# A nanobody against a Campylobacterales DUF4325 protein

An arginine on one of the target's helices is the hub of this site, touched by all three binding loops of the starting nanobody. The target is a DUF4325 domain-containing protein from Campylobacterales, and the sequence shown may be just one domain of it. All structures and binding outcomes here are in silico predictions, not measurements.

Target sequence: MSVVRIKDFLESDFAGSRKVGEIVREDIQNKLSKRNNGVTLDFVGVNMITQSFGDEIIGIMTRVHGIAFIKHNIRLVNHNNDIKDILNYVVRYSKKHFNEDVA

Starting nanobody: QVQLVESGGGSVQPGESLRLSCQASGRIFAFLDMAWYRQAPGKQRELVARINFLGSTEYGDSAWGRFTISRDNTRNTVYLQMTSLNVEDTAVYYCNGNLDVIPSDLPGSNYWGRGTQVTVSS

Numbering runs sequentially along each chain, without an antibody numbering scheme. The arginine is target R92. It forms a salt bridge with binder D33, and binder F31, F53 and L99 pack around it. The binder's CDR3 continues past a hydrophobic patch formed by target I58, I74, L76, L87 and V91, then returns by target H79, K84 and D85.

Each round mutates the parent sequence, meaning the best design so far, and is compared with it.

## The helix face from D85 to H97

Round 1 combines F53P in CDR2 with L99F in CDR3, and the variant ranks far lower. In the parent, F53 packs against target R92, K95 and K96, while L99 lies on target D85, N88, Y89 and R92. The variant has no reliable docked structure. Proline removes an aromatic face and restricts the backbone, and phenylalanine may crowd the helix, but the two effects cannot be separated.

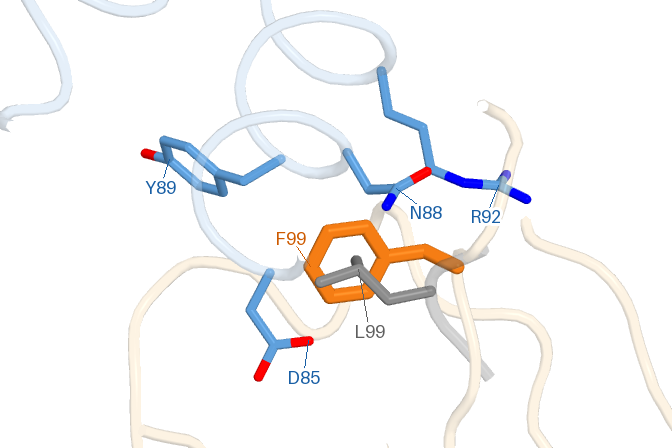
L99F beside target D85, N88, Y89 and R92, with the old side chain gray, the new one orange and target residues blue, as in all the close-ups. The close-ups each come from a single predicted structure, whose polar contacts are dashed; a bond that most other predictions lack is treated as absent in the text.

In round 2, F31E in CDR1 and Y111L in CDR3 give a much lower predicted affinity. The F31 ring spans target Y89, R92, Y93, K96 and H97, and glutamate keeps only the Y89 and R92 contacts. Leucine also gives up the hydrogen bond from Y111 to target D85. Either loss may matter, though an acid seems a poor replacement for the ring despite the basic residues nearby.

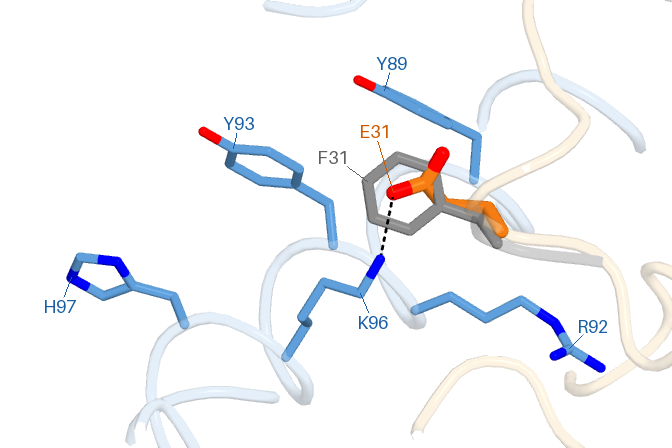
F31E with target Y89, R92, Y93, K96 and H97.

Round 3 makes Y111W alone, which ranks higher and becomes the parent sequence. Tryptophan loses the hydrogen bond to target D85 and only grazes that residue. Elsewhere, binder L54 gains packing on target K96, and binder S104 gains packing on target L76 and a hydrogen bond to target K84. The benefit may therefore be indirect, through the way the loops settle.

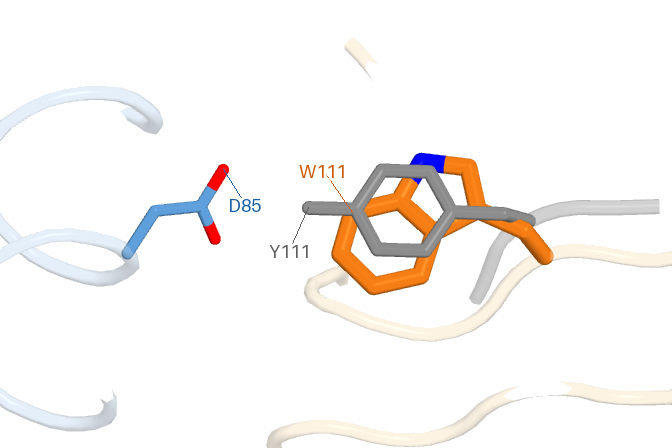
Y111W next to target D85.

## The CDR3 tip and the hydrophobic patch

With P103H and S109D, both in CDR3, round 4 ranks lower. Histidine keeps proline's packing on target K71 and its backbone pairing with target L76, and adds a hydrogen bond to the K71 backbone. Aspartate, however, replaces serine's hydrogen bond to target D85 with a like charge, and binder S104 loses its bond to target K84. Repulsion is a plausible cause, although losing proline's rigidity could contribute.

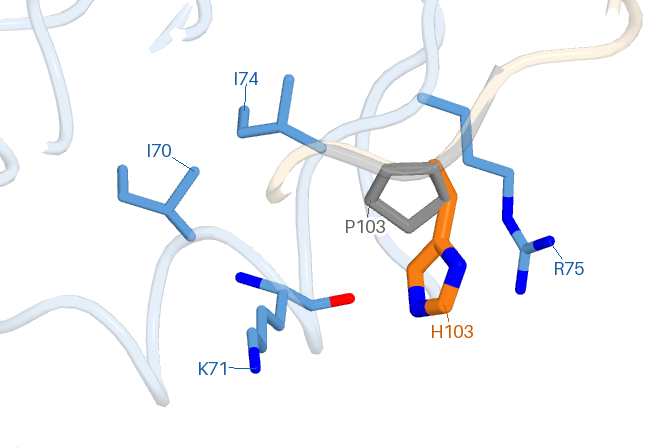
P103H with target I70, K71, I74 and R75.

Predicted affinity is far lower in round 5, which pairs F53W in CDR2 with I102T in CDR3. In the parent, F53 rests on target R92 and K95, and I102 fills the hydrophobic patch while its backbone bonds to target N88. No dependable pose emerges for the variant. Threonine is smaller and more polar, a likely mismatch for the patch, but the bulkier tryptophan may share the blame.

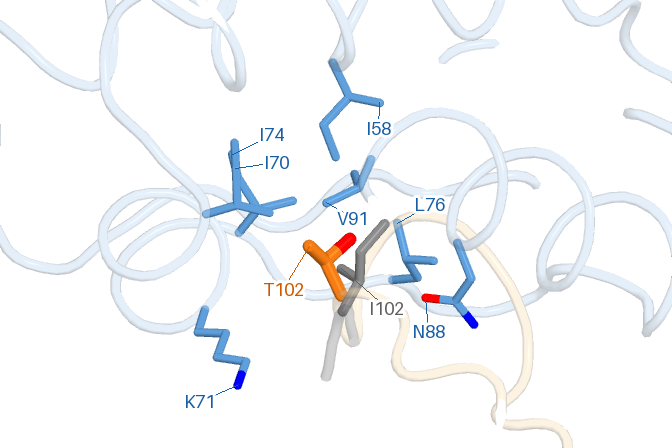
I102T laid onto the parent's pose, among target I58, I74, L76, N88 and V91.

Round 6 isolates that CDR3 position with I102F, and it too ranks far lower. The ring reaches the same hydrophobic residues, plus target I70 and N88, but the backbone hydrogen bond to N88 disappears. Binder P103 also leaves target K71, and binder S104 loses its bond to target H79. The larger side chain appears to fit only by displacing the loop around it.

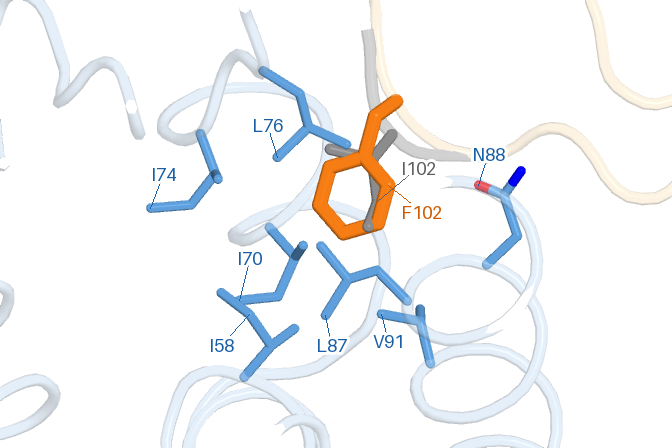
I102F among target I58, I70, I74, L76, L87, N88 and V91.

I102Y and P103A follow in round 7, with a much lower predicted affinity. The parent's packing in the patch and on target K71 cannot be traced in the variant, whose placement is uncertain. Tyrosine brings both bulk and a hydroxyl to a nonpolar surface, while alanine may loosen the CDR3 segment that pairs with target L76.

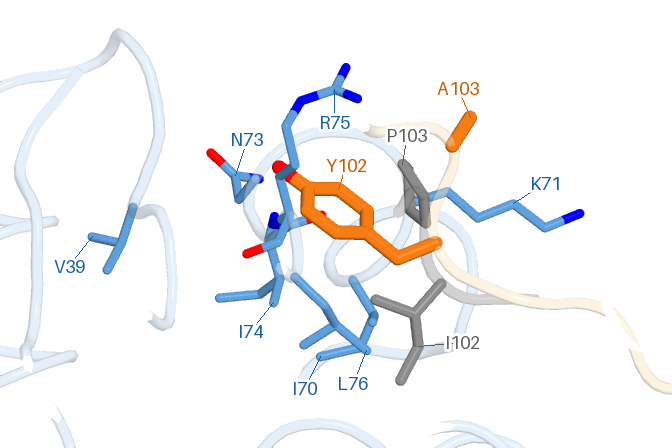
I102Y and P103A laid onto the parent's pose, near target I70, K71, I74, R75 and L76.

## The L76 strand, H79 and K84

Round 8 introduces L32W in CDR1 and S104W in CDR3, and ranks far lower. L32 only brushes target R92, whereas S104 nestles among target L76, H79 and K84, hydrogen bonding to the latter two. The variant finds no convincing binding mode. Tryptophan may be too large for the serine's niche, or may disturb CDR1 at position 32.

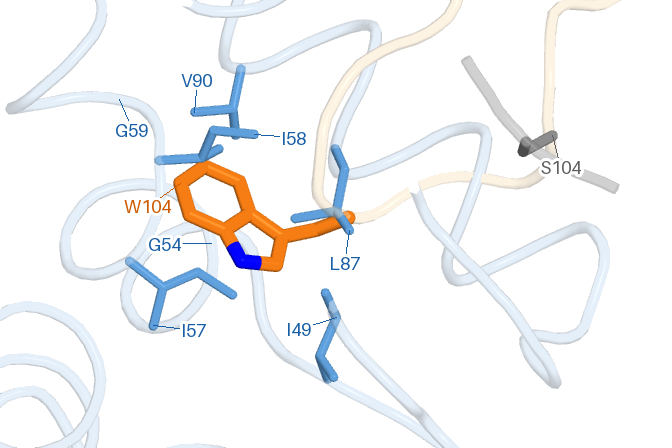
S104W laid onto the parent's pose, with target I49, I57, I58, L87 and V90.

For S104P and D105H, the adjacent CDR3 mutations of round 9, predicted affinity is again far lower. Beside the serine's hydrogen bonds, the parent has D105 pairing with the target L76 backbone and packing on target V77. The new complex is too uncertain to read. Proline removes the hydroxyl and constrains the turn, and histidine removes a negative charge near a basic surface, so either could be responsible.

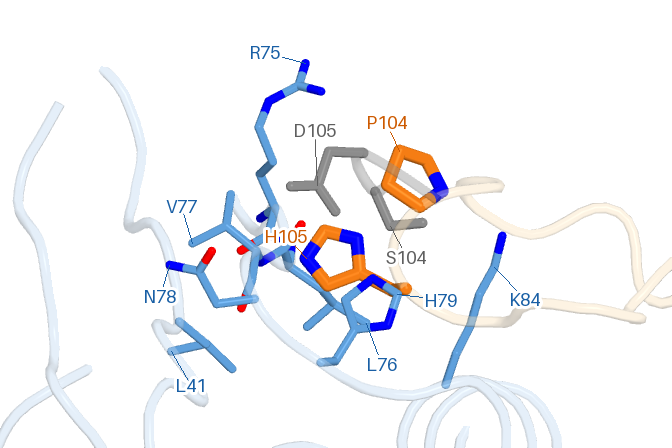
S104P and D105H laid onto the parent's pose, by target L76, V77, H79 and K84.

Round 10 brings N52R in CDR2 and L106G in CDR3. It ranks higher, and both mutations enter the parent sequence. Position 52 has no lasting target contact before or after. Glycine gives up leucine's packing on target H79 and its backbone bond to target K84. Binder D105 gains a backbone bond to H79 and binder W111 settles against target D85, while the D100 salt bridge to K84 and the S104 bond to H79 are lost. A more flexible turn may help, but these contacts do not clearly explain the gain or assign it to one mutation.

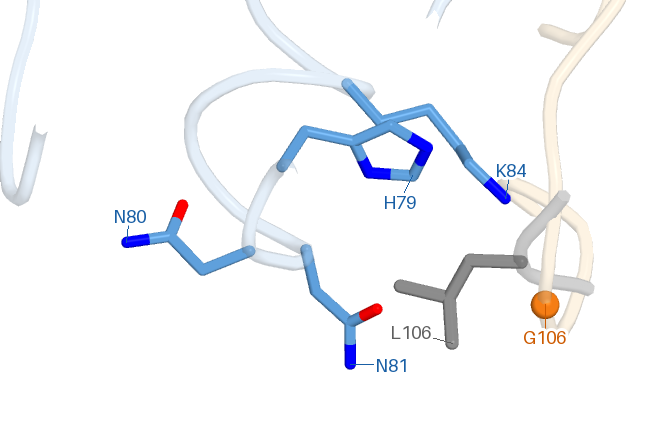
L106G near target H79, N80, N81 and K84.

## The CDR1 edge and the turn around K84

A30W, alone in CDR1, lowers predicted affinity in round 11. Alanine and tryptophan both make only glancing contact with target K96, so the extra bulk adds no useful packing. The contacts leave the drop unexplained.

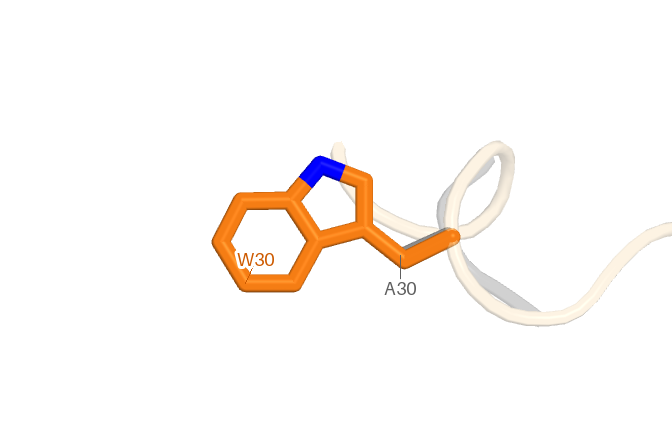
A30W, with no target residue close enough to be drawn.

Round 12 makes D100N and D105E in CDR3, ranks higher and supplies the new parent sequence. Asparagine keeps the backbone bond to target R92 and adds a hydrogen bond to target K84, which the aspartate had stopped contacting. E105 retains a backbone bond to K84 but loses the one to target H79. Binder G106 takes up a backbone bond to K84 as P107 releases one, and binder V101 shifts from R92 to target I67 and N88. The pair seems to seat the loop better around the lysine, though neither mutation is tested alone.

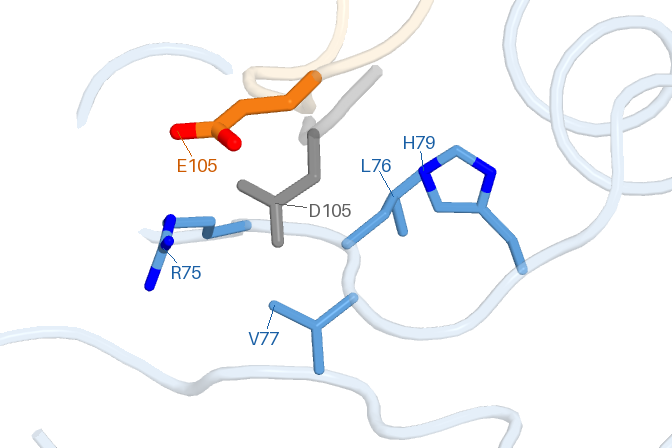
D105E beside target R75, L76, V77 and H79.

The round 13 variant, L32V in CDR1 with G108D in CDR3, ranks far lower. Valine stays as marginal to target R92 as leucine was. Aspartate loses glycine's backbone bond to target K84 and forms no salt bridge in return. A few contacts appear, including backbone pairing between binder E105 and target L76, but binder F31, F53 and N100 lose interactions with target H97, K96 and K84, respectively. The turn may need glycine's backbone freedom, although an effect of valine on CDR1 remains possible.

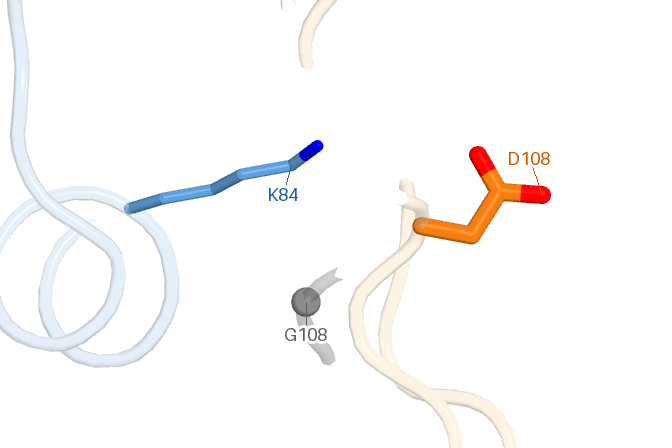
G108D near target K84, with the parent binder laid onto the new pose.

## Both ends of the site and the patch between

Round 14 tests F53R in CDR2 with S104E in CDR3, and predicted affinity is much lower. In the parent, F53 covers target R92, K95 and K96, and S104 packs on target L76 and H79. The variant cannot be placed with confidence. Arginine would put positive charge among basic residues, and glutamate may overfill the serine's niche.

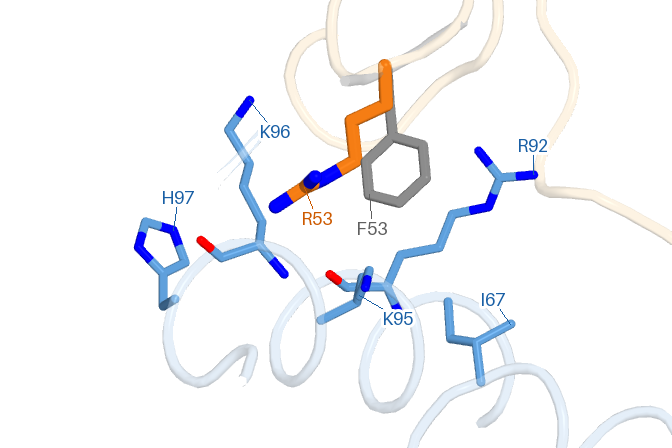
F53R laid onto the parent's pose, near target I67, R92, K95, K96 and H97.

N98D and S104N, both in CDR3, rank far lower in round 15. N98 sits at the fringe of target R92, and S104 lies against target L76 and H79. Modest as these changes look, no trustworthy pose results. Even asparagine may be too large at 104, or the new charge at 98 may unsettle the base of the loop.

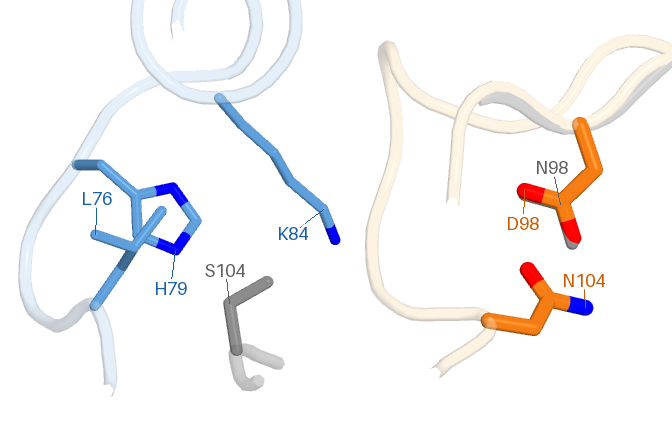
S104N and N98D laid onto the parent's pose, with target L76, H79 and K84.

Round 16 changes the CDR3 turn with G106Q and P107I, and predicted affinity is far lower. The parent's G106 bonds to target K84 through its backbone, while P107 hardly reaches it. The variant's docking is unresolved. Replacing glycine and proline together probably alters the turn's shape, but leucine was tolerated at 106 earlier, so glycine is not a strict requirement.

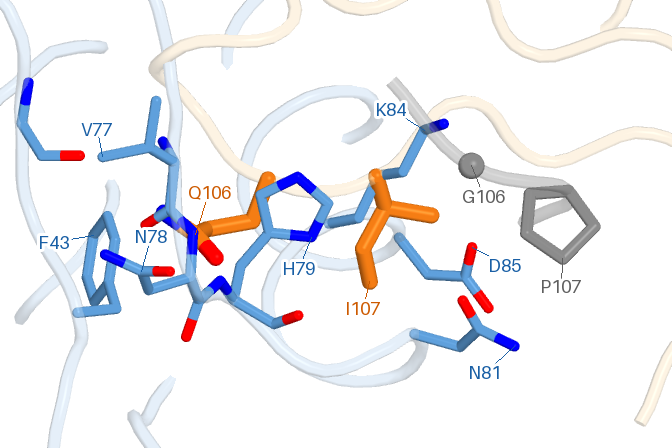
P107I and G106Q laid onto the parent's pose, near target H79, N81, K84 and D85.

Round 17 shortens one CDR3 side chain with I102V, and ranks far lower. Isoleucine packs against target I58, I70, I74, L76, L87 and V91 and bonds to target N88 through its backbone, whereas valine holds no stable contact. Binder F31, F53 and N100 also lose interactions with target H97, K96 and K84. Removing a single methylene group apparently unseats the loop's anchor, with effects across the interface.

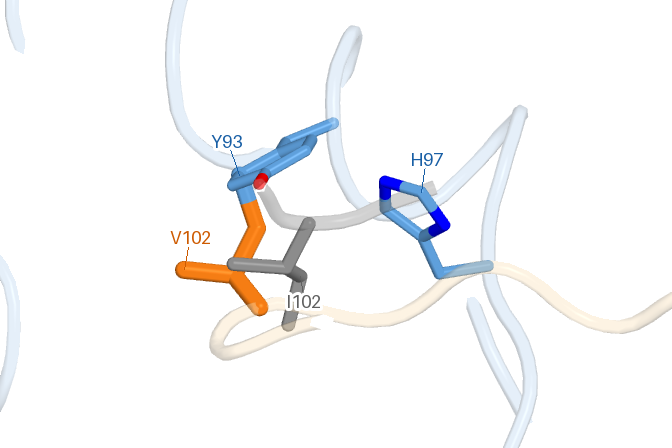
I102V with target Y93 and H97, the parent binder laid onto the new pose.

## The whole interface

The best design is the round 12 sequence, carrying N52R, D100N, D105E, L106G and Y111W. It ranks far higher than the start, and its interface is predicted with confidence.

Final nanobody: QVQLVESGGGSVQPGESLRLSCQASGRIFAFLDMAWYRQAPGKQRELVARIRFLGSTEYGDSAWGRFTISRDNTRNTVYLQMTSLNVEDTAVYYCNGNLNVIPSEGPGSNWWGRGTQVTVSS

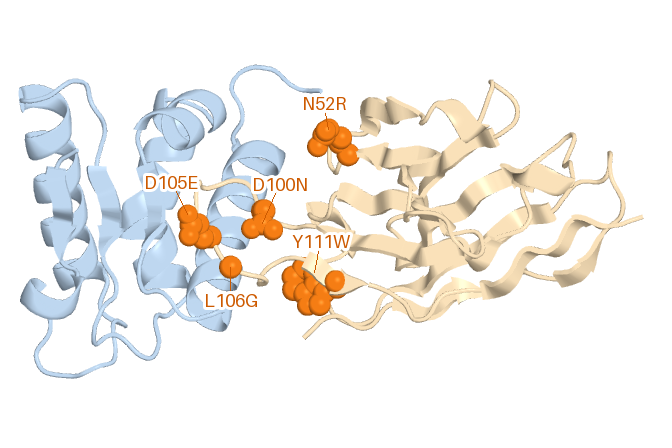
The final complex, with the target pale blue, the binder pale orange and the side chains that differ from the start as orange spheres.

The predictions most clearly favor isoleucine at binder position 102, filling the target's hydrophobic patch with its backbone bonded to target N88. Both a smaller and a larger hydrophobic side chain fare much worse as single mutations.

Around target R92, the favored design keeps aromatic rings at binder 31 and 53, leucine at 99 and the D33 salt bridge. Along target L76 and H79, it keeps proline at 103 and a small serine at 104. D33 is never varied, and the others change only in pairs, so these preferences are less certain.

At target K84 and D85, the predictions favor a glycine-containing turn that offers backbone hydrogen bonds, with asparagine at binder 100, serine at 109 and tryptophan at 111. They argue against extra bulk at binder 30 and, more tentatively, against larger residues at 104, replacing G108, an acid facing target D85, or a positive charge facing target R92, K95 and K96.